Side-chain preferences of a helical minibinder for a Rieske domain protein

A phenylalanine followed by two prolines and a glycine marks one end of the site studied here, on a Rieske domain-containing protein from Pseudomonadota. From that loop the surface runs past a pair of adjacent methionines to a stretch rich in lysines. Every structure and outcome below reflects how a computer model sees the interface, and none is a laboratory measurement.

Target sequence: MAIHDAGKADELAIGERKLLKLNGEKILLFRLESGYHAVQANCTHLMMPLKKGKLLDGKTLQCPIHRAEFDVASGEVIKWANFPPGIQALNIVRKEKCLKTYAVSVEDGQLSVEV

Starting binder, 81 residues: HHQQEQEQEQEQEKIIDKIDDKIIKIFKKISKIQVKLQKLGEKAKKKYGKIGKKIYIAVYIFAVLIDIFTMIFMQVYNALQ

Structure prediction before any mutation:
């Protein structure tokens, strides 16, 4: 695991995110009321990009395609894929899986992500 | 040395950002088609009895196959980045 530069902390307003590629991994870095959090940028359901997902109640990321919901801070599944109707049949082979999370630190206004 | 690596990663981020937008657009269209097919299958099931049930099952299987293809395609695509 190594620490990577993730930009300036003040570039993100609360509720904003940015897409990063660090050490070959796609990562979404969020600024929430609770602080800065980083998660994998692709849904664990069918690997759809999460970058345009809705941020519900300032803390829950919803996949824009299949509507799986994840807590951004912890990566935990809040609601599994449920759209379009019938998608839940695939849940026999696609079990719930949390998002990978990455440690984020702030030092002197600089963000760092451990990958 | 570090400056070149950062610039390469930032270029990759821009390319990935654009491709992800296209992927989202395409798969939103696919999910819209799946919704329409499921609605037609449900109407057939309700209206045509035994034959309608077969149509509903066929549409359901086709939608599952699309989702399996999506999974494989996205796994390969992400592995190649």

Two binder helices meet the target. On the first, E13, I16, D17, D20 and D21 face the target's lysines, I24 and F27 lie over its central loops, and S31, Q34 and V35 reach its P84. On the second, D67, T70, M71 and M74 cover a largely nonpolar patch that includes target L46, M47, M48, I87 and L90. Each round makes one or two swaps in the parent sequence, meaning the best design so far, and is judged against it.

Round 1. Relative to the parent sequence, I24L with F27I is predicted to bind far worse. Binder position 24 trades target P49 for I65, while position 27 still meets target M48 and I65. Binder I23 also leaves target P49, and binder S31 leaves target P84. The reshaped side chains may seat the first helix less well, although neither swap can be blamed alone.

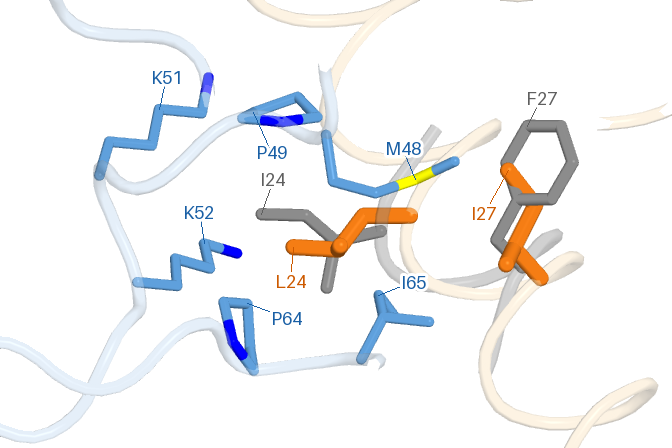
I24L and F27I, with old side chains in gray, new ones in orange, and target residues including M48, P49, P64 and I65 in blue. Throughout, dashed lines are the polar contacts of just the one model drawn; a bond that most other predictions lack is treated as absent in the text.

Round 2. For I68A with N78Y, the computed reading is probably no real difference in affinity. Binder position 68 only grazes target L90 with either side chain. Further along the second helix, the tyrosine turns marginal contacts into hydrogen bonds with target K26 and N42 and packing against N42 and M47. The first helix loses some contact with target P84, and the swaps are not kept.

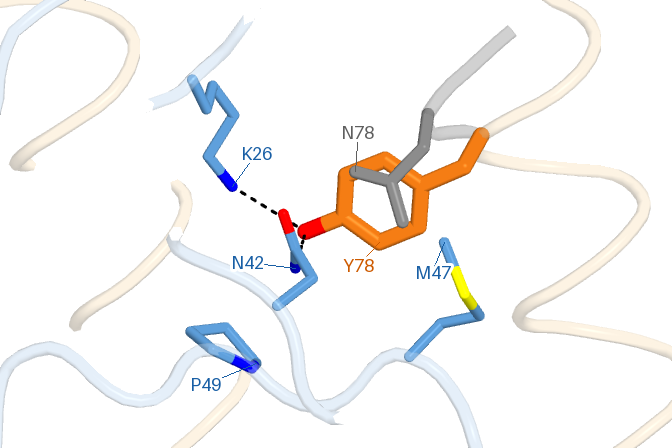
N78Y beside target K26, N42, M47 and P49.

Round 3. The I16D and S31F variant is expected to lose a great deal of affinity. In the parent sequence, binder I16 lies against target K21 and K26, and the small S31 against target P84. The variant cannot be placed reliably, so its contacts offer no explanation. Lost nonpolar packing at 16 and crowding at 31 are both plausible.

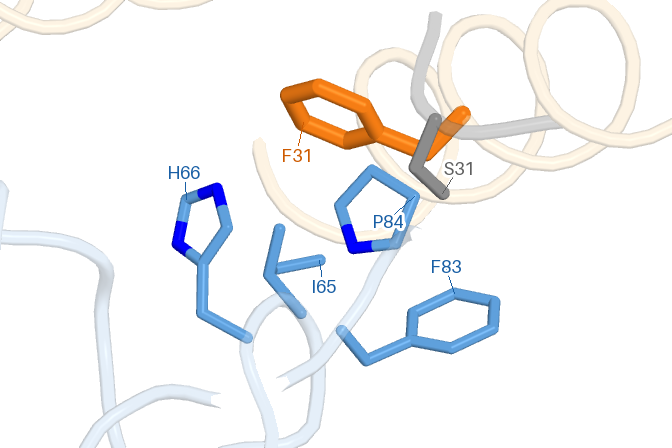
S31F among target I65, H66, F83 and P84.

Round 4. The D20I and M71I variant is modelled as binding much less avidly than the parent sequence. Binder D20 forms a salt bridge with target K26 and rests against P49 and K51, while binder M71 reaches target L46 and R94. No dependable arrangement emerges after the swaps. Isoleucine cannot preserve the charge pair, but branching at 71 could also contribute.

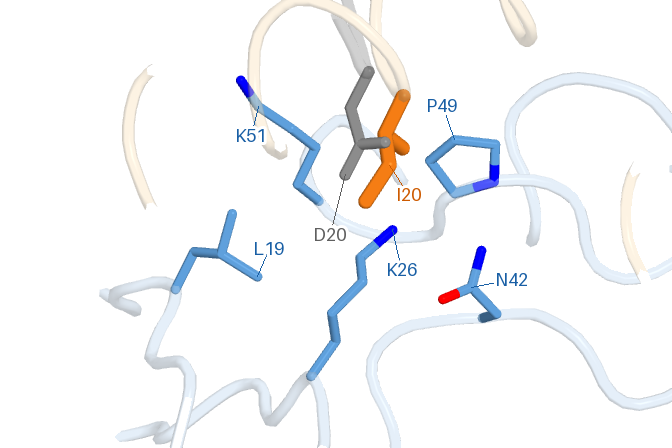
D20I, overlaid on the parent's pose, near target K26, P49 and K51.

Round 5. With D20V and V35L, the binder may well hold the target far less avidly, according to the prediction. Valine removes the carboxylate facing target K26, and leucine enlarges a side chain that sits against target F83 and P84. The binder's position is again uncertain. Suspicion falls on losing the aspartate, the one change shared with the previous round.

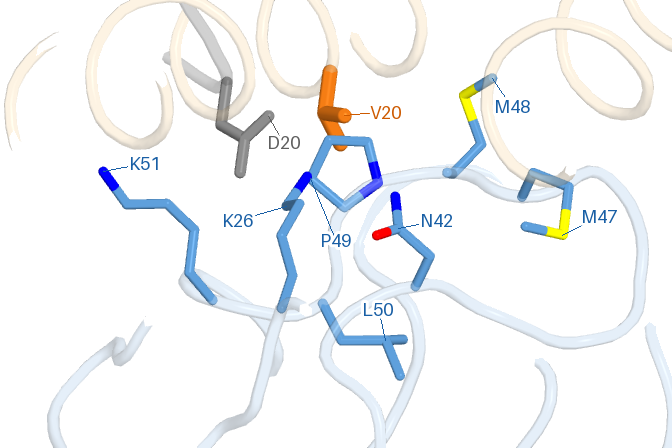
D20V, superimposed on the parent's pose, with target K26, P49, K51 and their neighbours.

Round 6. Compared with the parent sequence, D20M alone is predicted to bind far worse. Methionine is flexible and unbranched, yet it too leaves the complex without a trustworthy geometry. This swap isolates binder position 20 and suggests that the space between target K26 and K51 calls for a negative charge, which nonpolar packing cannot replace.

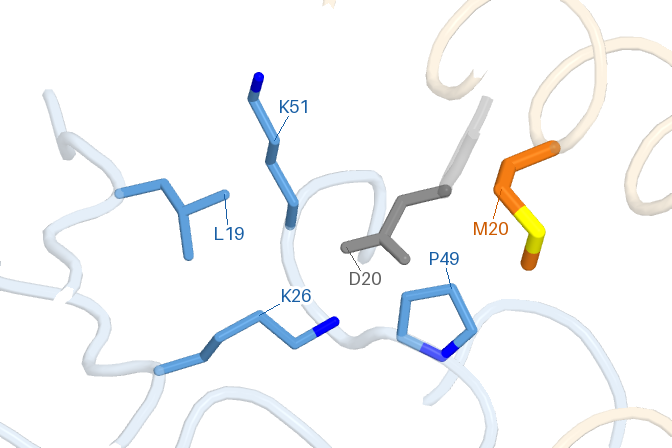
D20M with target L19, K26, P49 and K51.

Round 7. The modelled verdict on D21S is essentially unchanged affinity. Binder D21 forms salt bridges with target K51 and K52, whereas serine only brushes K52. Binder E13 and I16 pick up contact with target L19, which may compensate. Adjacent aspartates can thus differ sharply in importance, even when both pair with lysines. The parent sequence stays as it is.

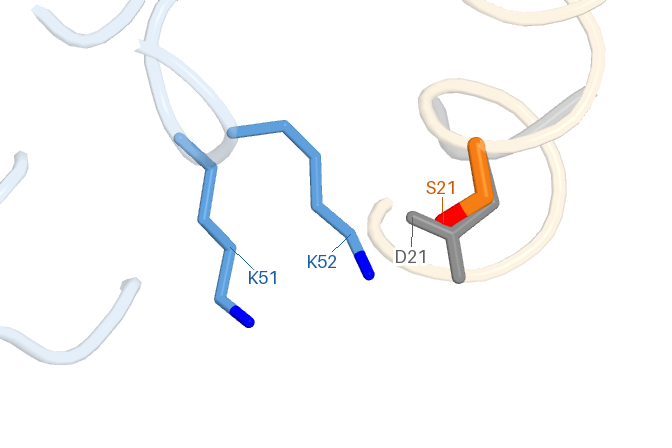
D21S next to target K51 and K52.

Round 8. The D67Y and M74I variant is predicted to lose affinity for the target. On the second helix, tyrosine keeps the aspartate's contacts with target I87 and L90 and adds P84, while isoleucine meets target M47 and M48 as methionine does. Binder K28 parts from target I65, but the contacts do not clearly explain the loss or assign it to either swap.

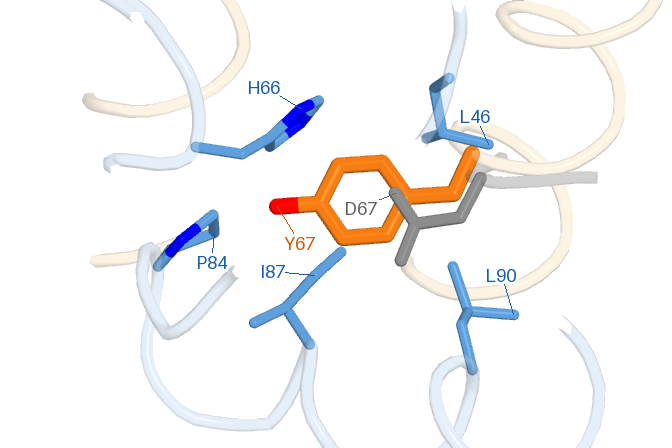
D67Y amid target L46, H66, P84, I87 and L90.

Round 9. The D20L variant is likely, on the computed evidence, to bind much less avidly than the parent sequence. Leucine resembles aspartate in its branching but cannot form the salt bridge to target K26, and the model settles on no credible placement. The result strengthens the inference that polarity, probably the charge itself, matters more than shape here.

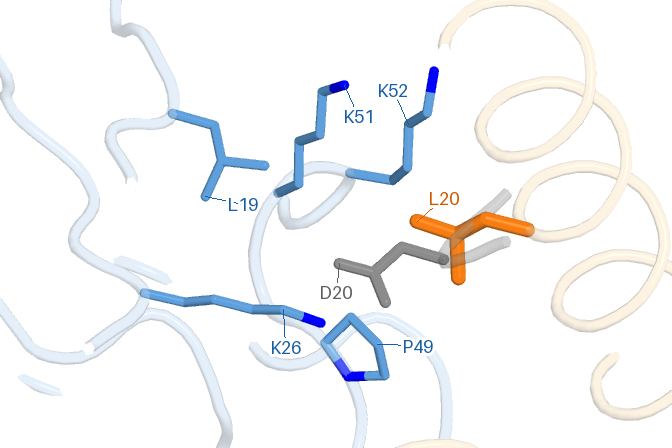
D20L facing target L19, K26, P49, K51 and K52.

Round 10. With E13H, the binder is expected to hold the target much as before. The glutamate lies along the target strand at L20 and K21 and hydrogen bonds to the K21 backbone. Histidine retains only the packing on K21, so that hydrogen bond appears to contribute little. The swap is not carried forward.

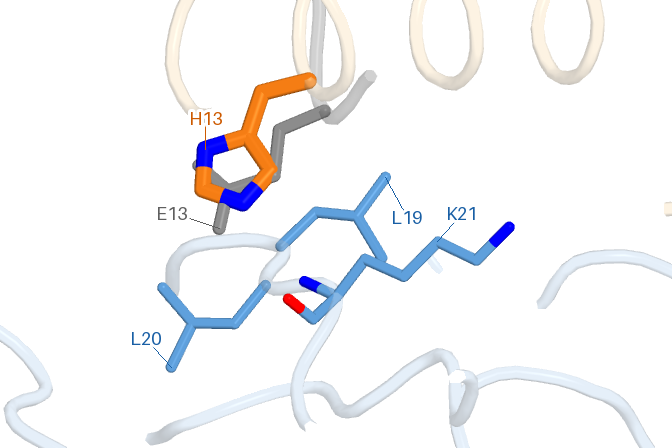
E13H along target L19, L20 and K21.

Round 11. Relative to the parent sequence, F27R probably binds about the same in the model. Arginine still lies against target M48 and I65, presumably using its aliphatic stem in place of the ring. Several first-helix contacts lapse, while binder D67 gains a hydrogen bond to target H66. An aromatic residue seems unnecessary at 27, although the parent sequence retains it.

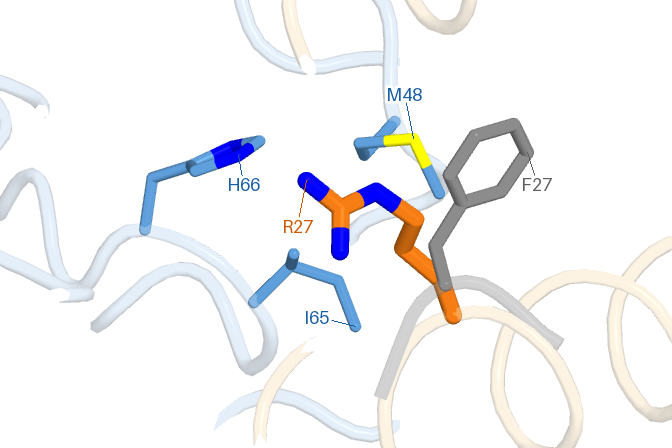
F27R against target M48, I65 and H66.

Round 12. For E9V, the prediction is no appreciable difference in affinity. Binder E9, early in the first helix, only skims target K21 and N23, and valine scarcely reaches K21. A side chain this peripheral seems to have little to lose along with its charge, and the swap is set aside.

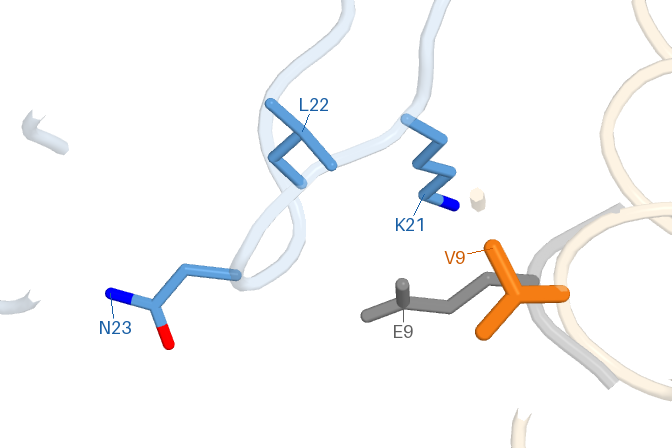
E9V near target K21, L22 and N23.

Round 13. The I16L and N78L variant is expected to keep the affinity of the parent sequence. Leucine at binder position 16 preserves the packing on target K21 and K26, as suits a conservative exchange. Leucine at 78 firms up a faint contact with target M47, but, as with tyrosine, no net benefit appears. Neither swap is retained.

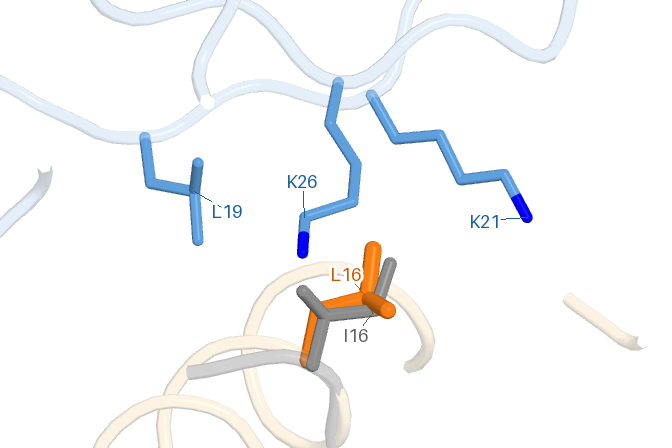
I16L beside target L19, K21 and K26.

Round 14. The E9L variant is predicted to bind about as well as the parent sequence, which again stands. Where glutamate lightly touches target K21 and N23, leucine makes no lasting contact. Together with the valine result, this suggests that binder position 9 has no useful nonpolar surface within reach.

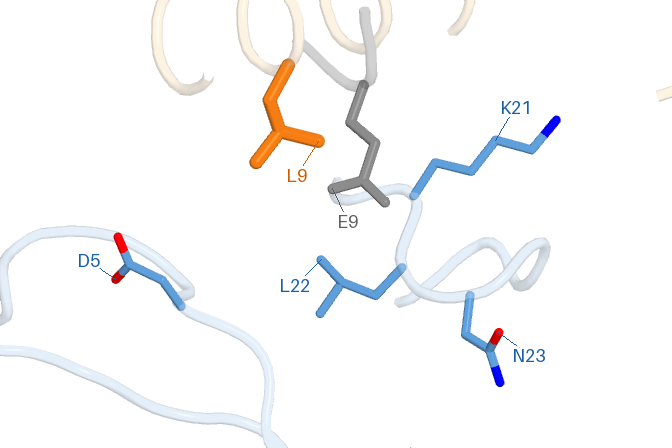
E9L with target D5, K21, L22 and N23.

Round 15. With I16W and M74W, the modelled binder may well hold the target far less avidly. Tryptophan at 16 gives up target K21 and K26 for a glancing contact with K51. Tryptophan at 74 extends beyond target M47 and M48 onto P49, from which binder D20 and I23 withdraw. The bulky rings may displace the first helix, though their effects cannot be separated.

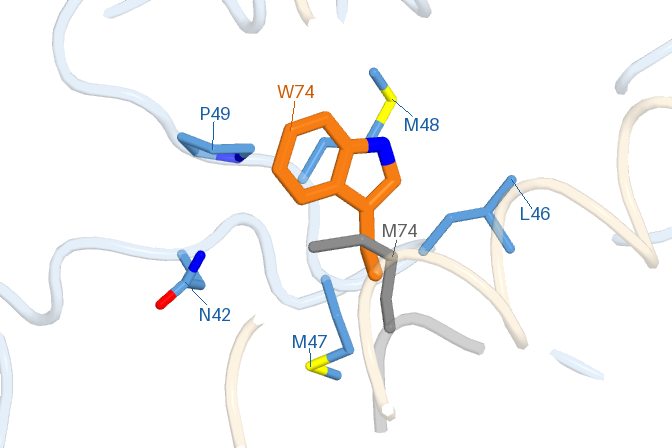
M74W among target N42, L46, M47, M48 and P49.

Round 16. Against the parent sequence, D67N is predicted to bind better. Asparagine keeps the packing on target I87 and L90 and adds hydrogen bonds to the backbone of target P85 and G86. Its amide can donate to backbone carbonyls, as a carboxylate cannot, and a neutral group probably suits these nonpolar surroundings. Binder V35 shifts from target P84 to P85, and binder Y60 meets target G86. This variant becomes the parent sequence.

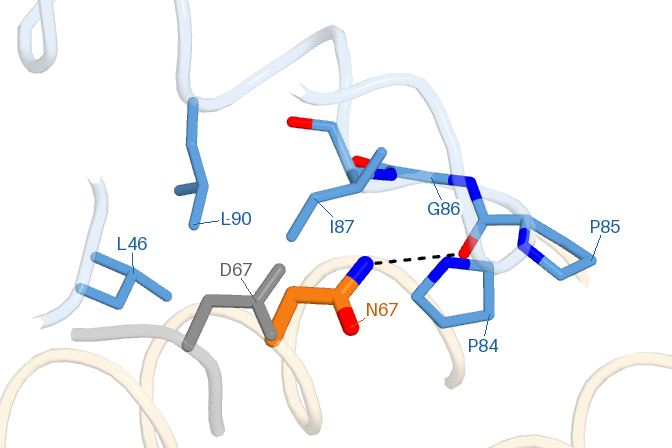
D67N at target P84, P85, G86, I87 and L90.

Round 17. The computed reading of V35L with M74V is a large loss in affinity. Leucine keeps the contacts with target F83 and P85, and valine touches both target M47 and M48 where methionine meets only M48. Elsewhere, binder V64 leaves target G86 and binder N78 leaves target M47. The second helix may sit less snugly, but these modest changes explain the size of the loss poorly.

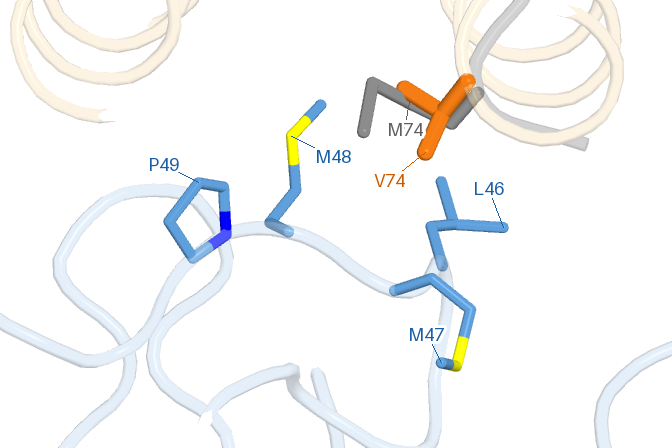
M74V beside target L46, M47, M48 and P49.

Round 18. The E13L and A63N variant is expected to gain affinity for the target. Binder E13 touches only target K21, whereas leucine spreads across L19, L20, K21 and K26, plausibly exploiting the lysines' hydrocarbon stems. Asparagine at 63 settles against target P85, which alanine hardly reaches. Binder E9 gains a hydrogen bond to the backbone of target G24, while binder D21 loses its salt bridge to target K51. Either swap could supply the gain, and both are kept.

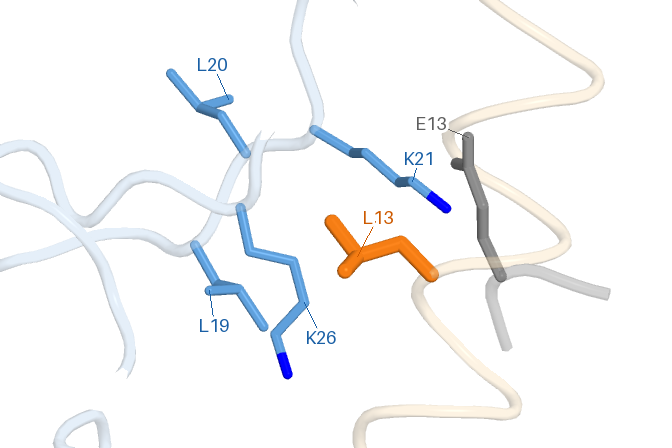
E13L across target L19, L20, K21 and K26.

The best design of the series carries E13L, A63N and D67N. Its interface is modelled with confidence, and it is predicted to bind far better than the starting binder.

Final sequence: HHQQEQEQEQEQLKIIDKIDDKIIKIFKKISKIQVKLQKLGEKAKKKYGKIGKKIYIAVYIFNVLINIFTMIFMQVYNALQ

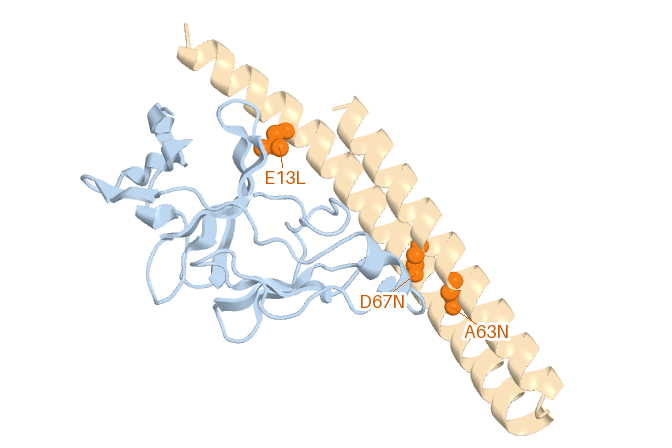
The whole final complex, with the target in pale blue, the binder in pale orange and the side chains that differ from the start as orange spheres.

The predictions favor a binder with two polar anchors flanking a nonpolar centre. One is aspartate at binder position 20, paired with target K26. The other is asparagine at 67, hydrogen bonded to the backbone of target P85 and G86. Single swaps support both. Leucine at 13, on the target strand, and asparagine at 63, against target P85, are favored as a pair. Between the anchors, binder I24, F27, M71 and M74 cover the target's nonpolar loop residues, although arginine can stand in at 27. Binder positions 9, 21 and 78 tolerate the alternatives tried.

The clearest thing to avoid is a hydrophobic residue at binder position 20. The predictions also lean against branched or bulky replacements for the methionines at 71 and 74, aspartate or tryptophan at 16, larger residues at 31 and 35, and I24L combined with F27I, though each of these cautions rests on paired swaps. Extra contact alone does not ensure higher predicted affinity: this target appears to want charge where its K26 can pair with it, a hydrogen-bond donor at its proline-glycine loop, and well-fitted nonpolar side chains in between.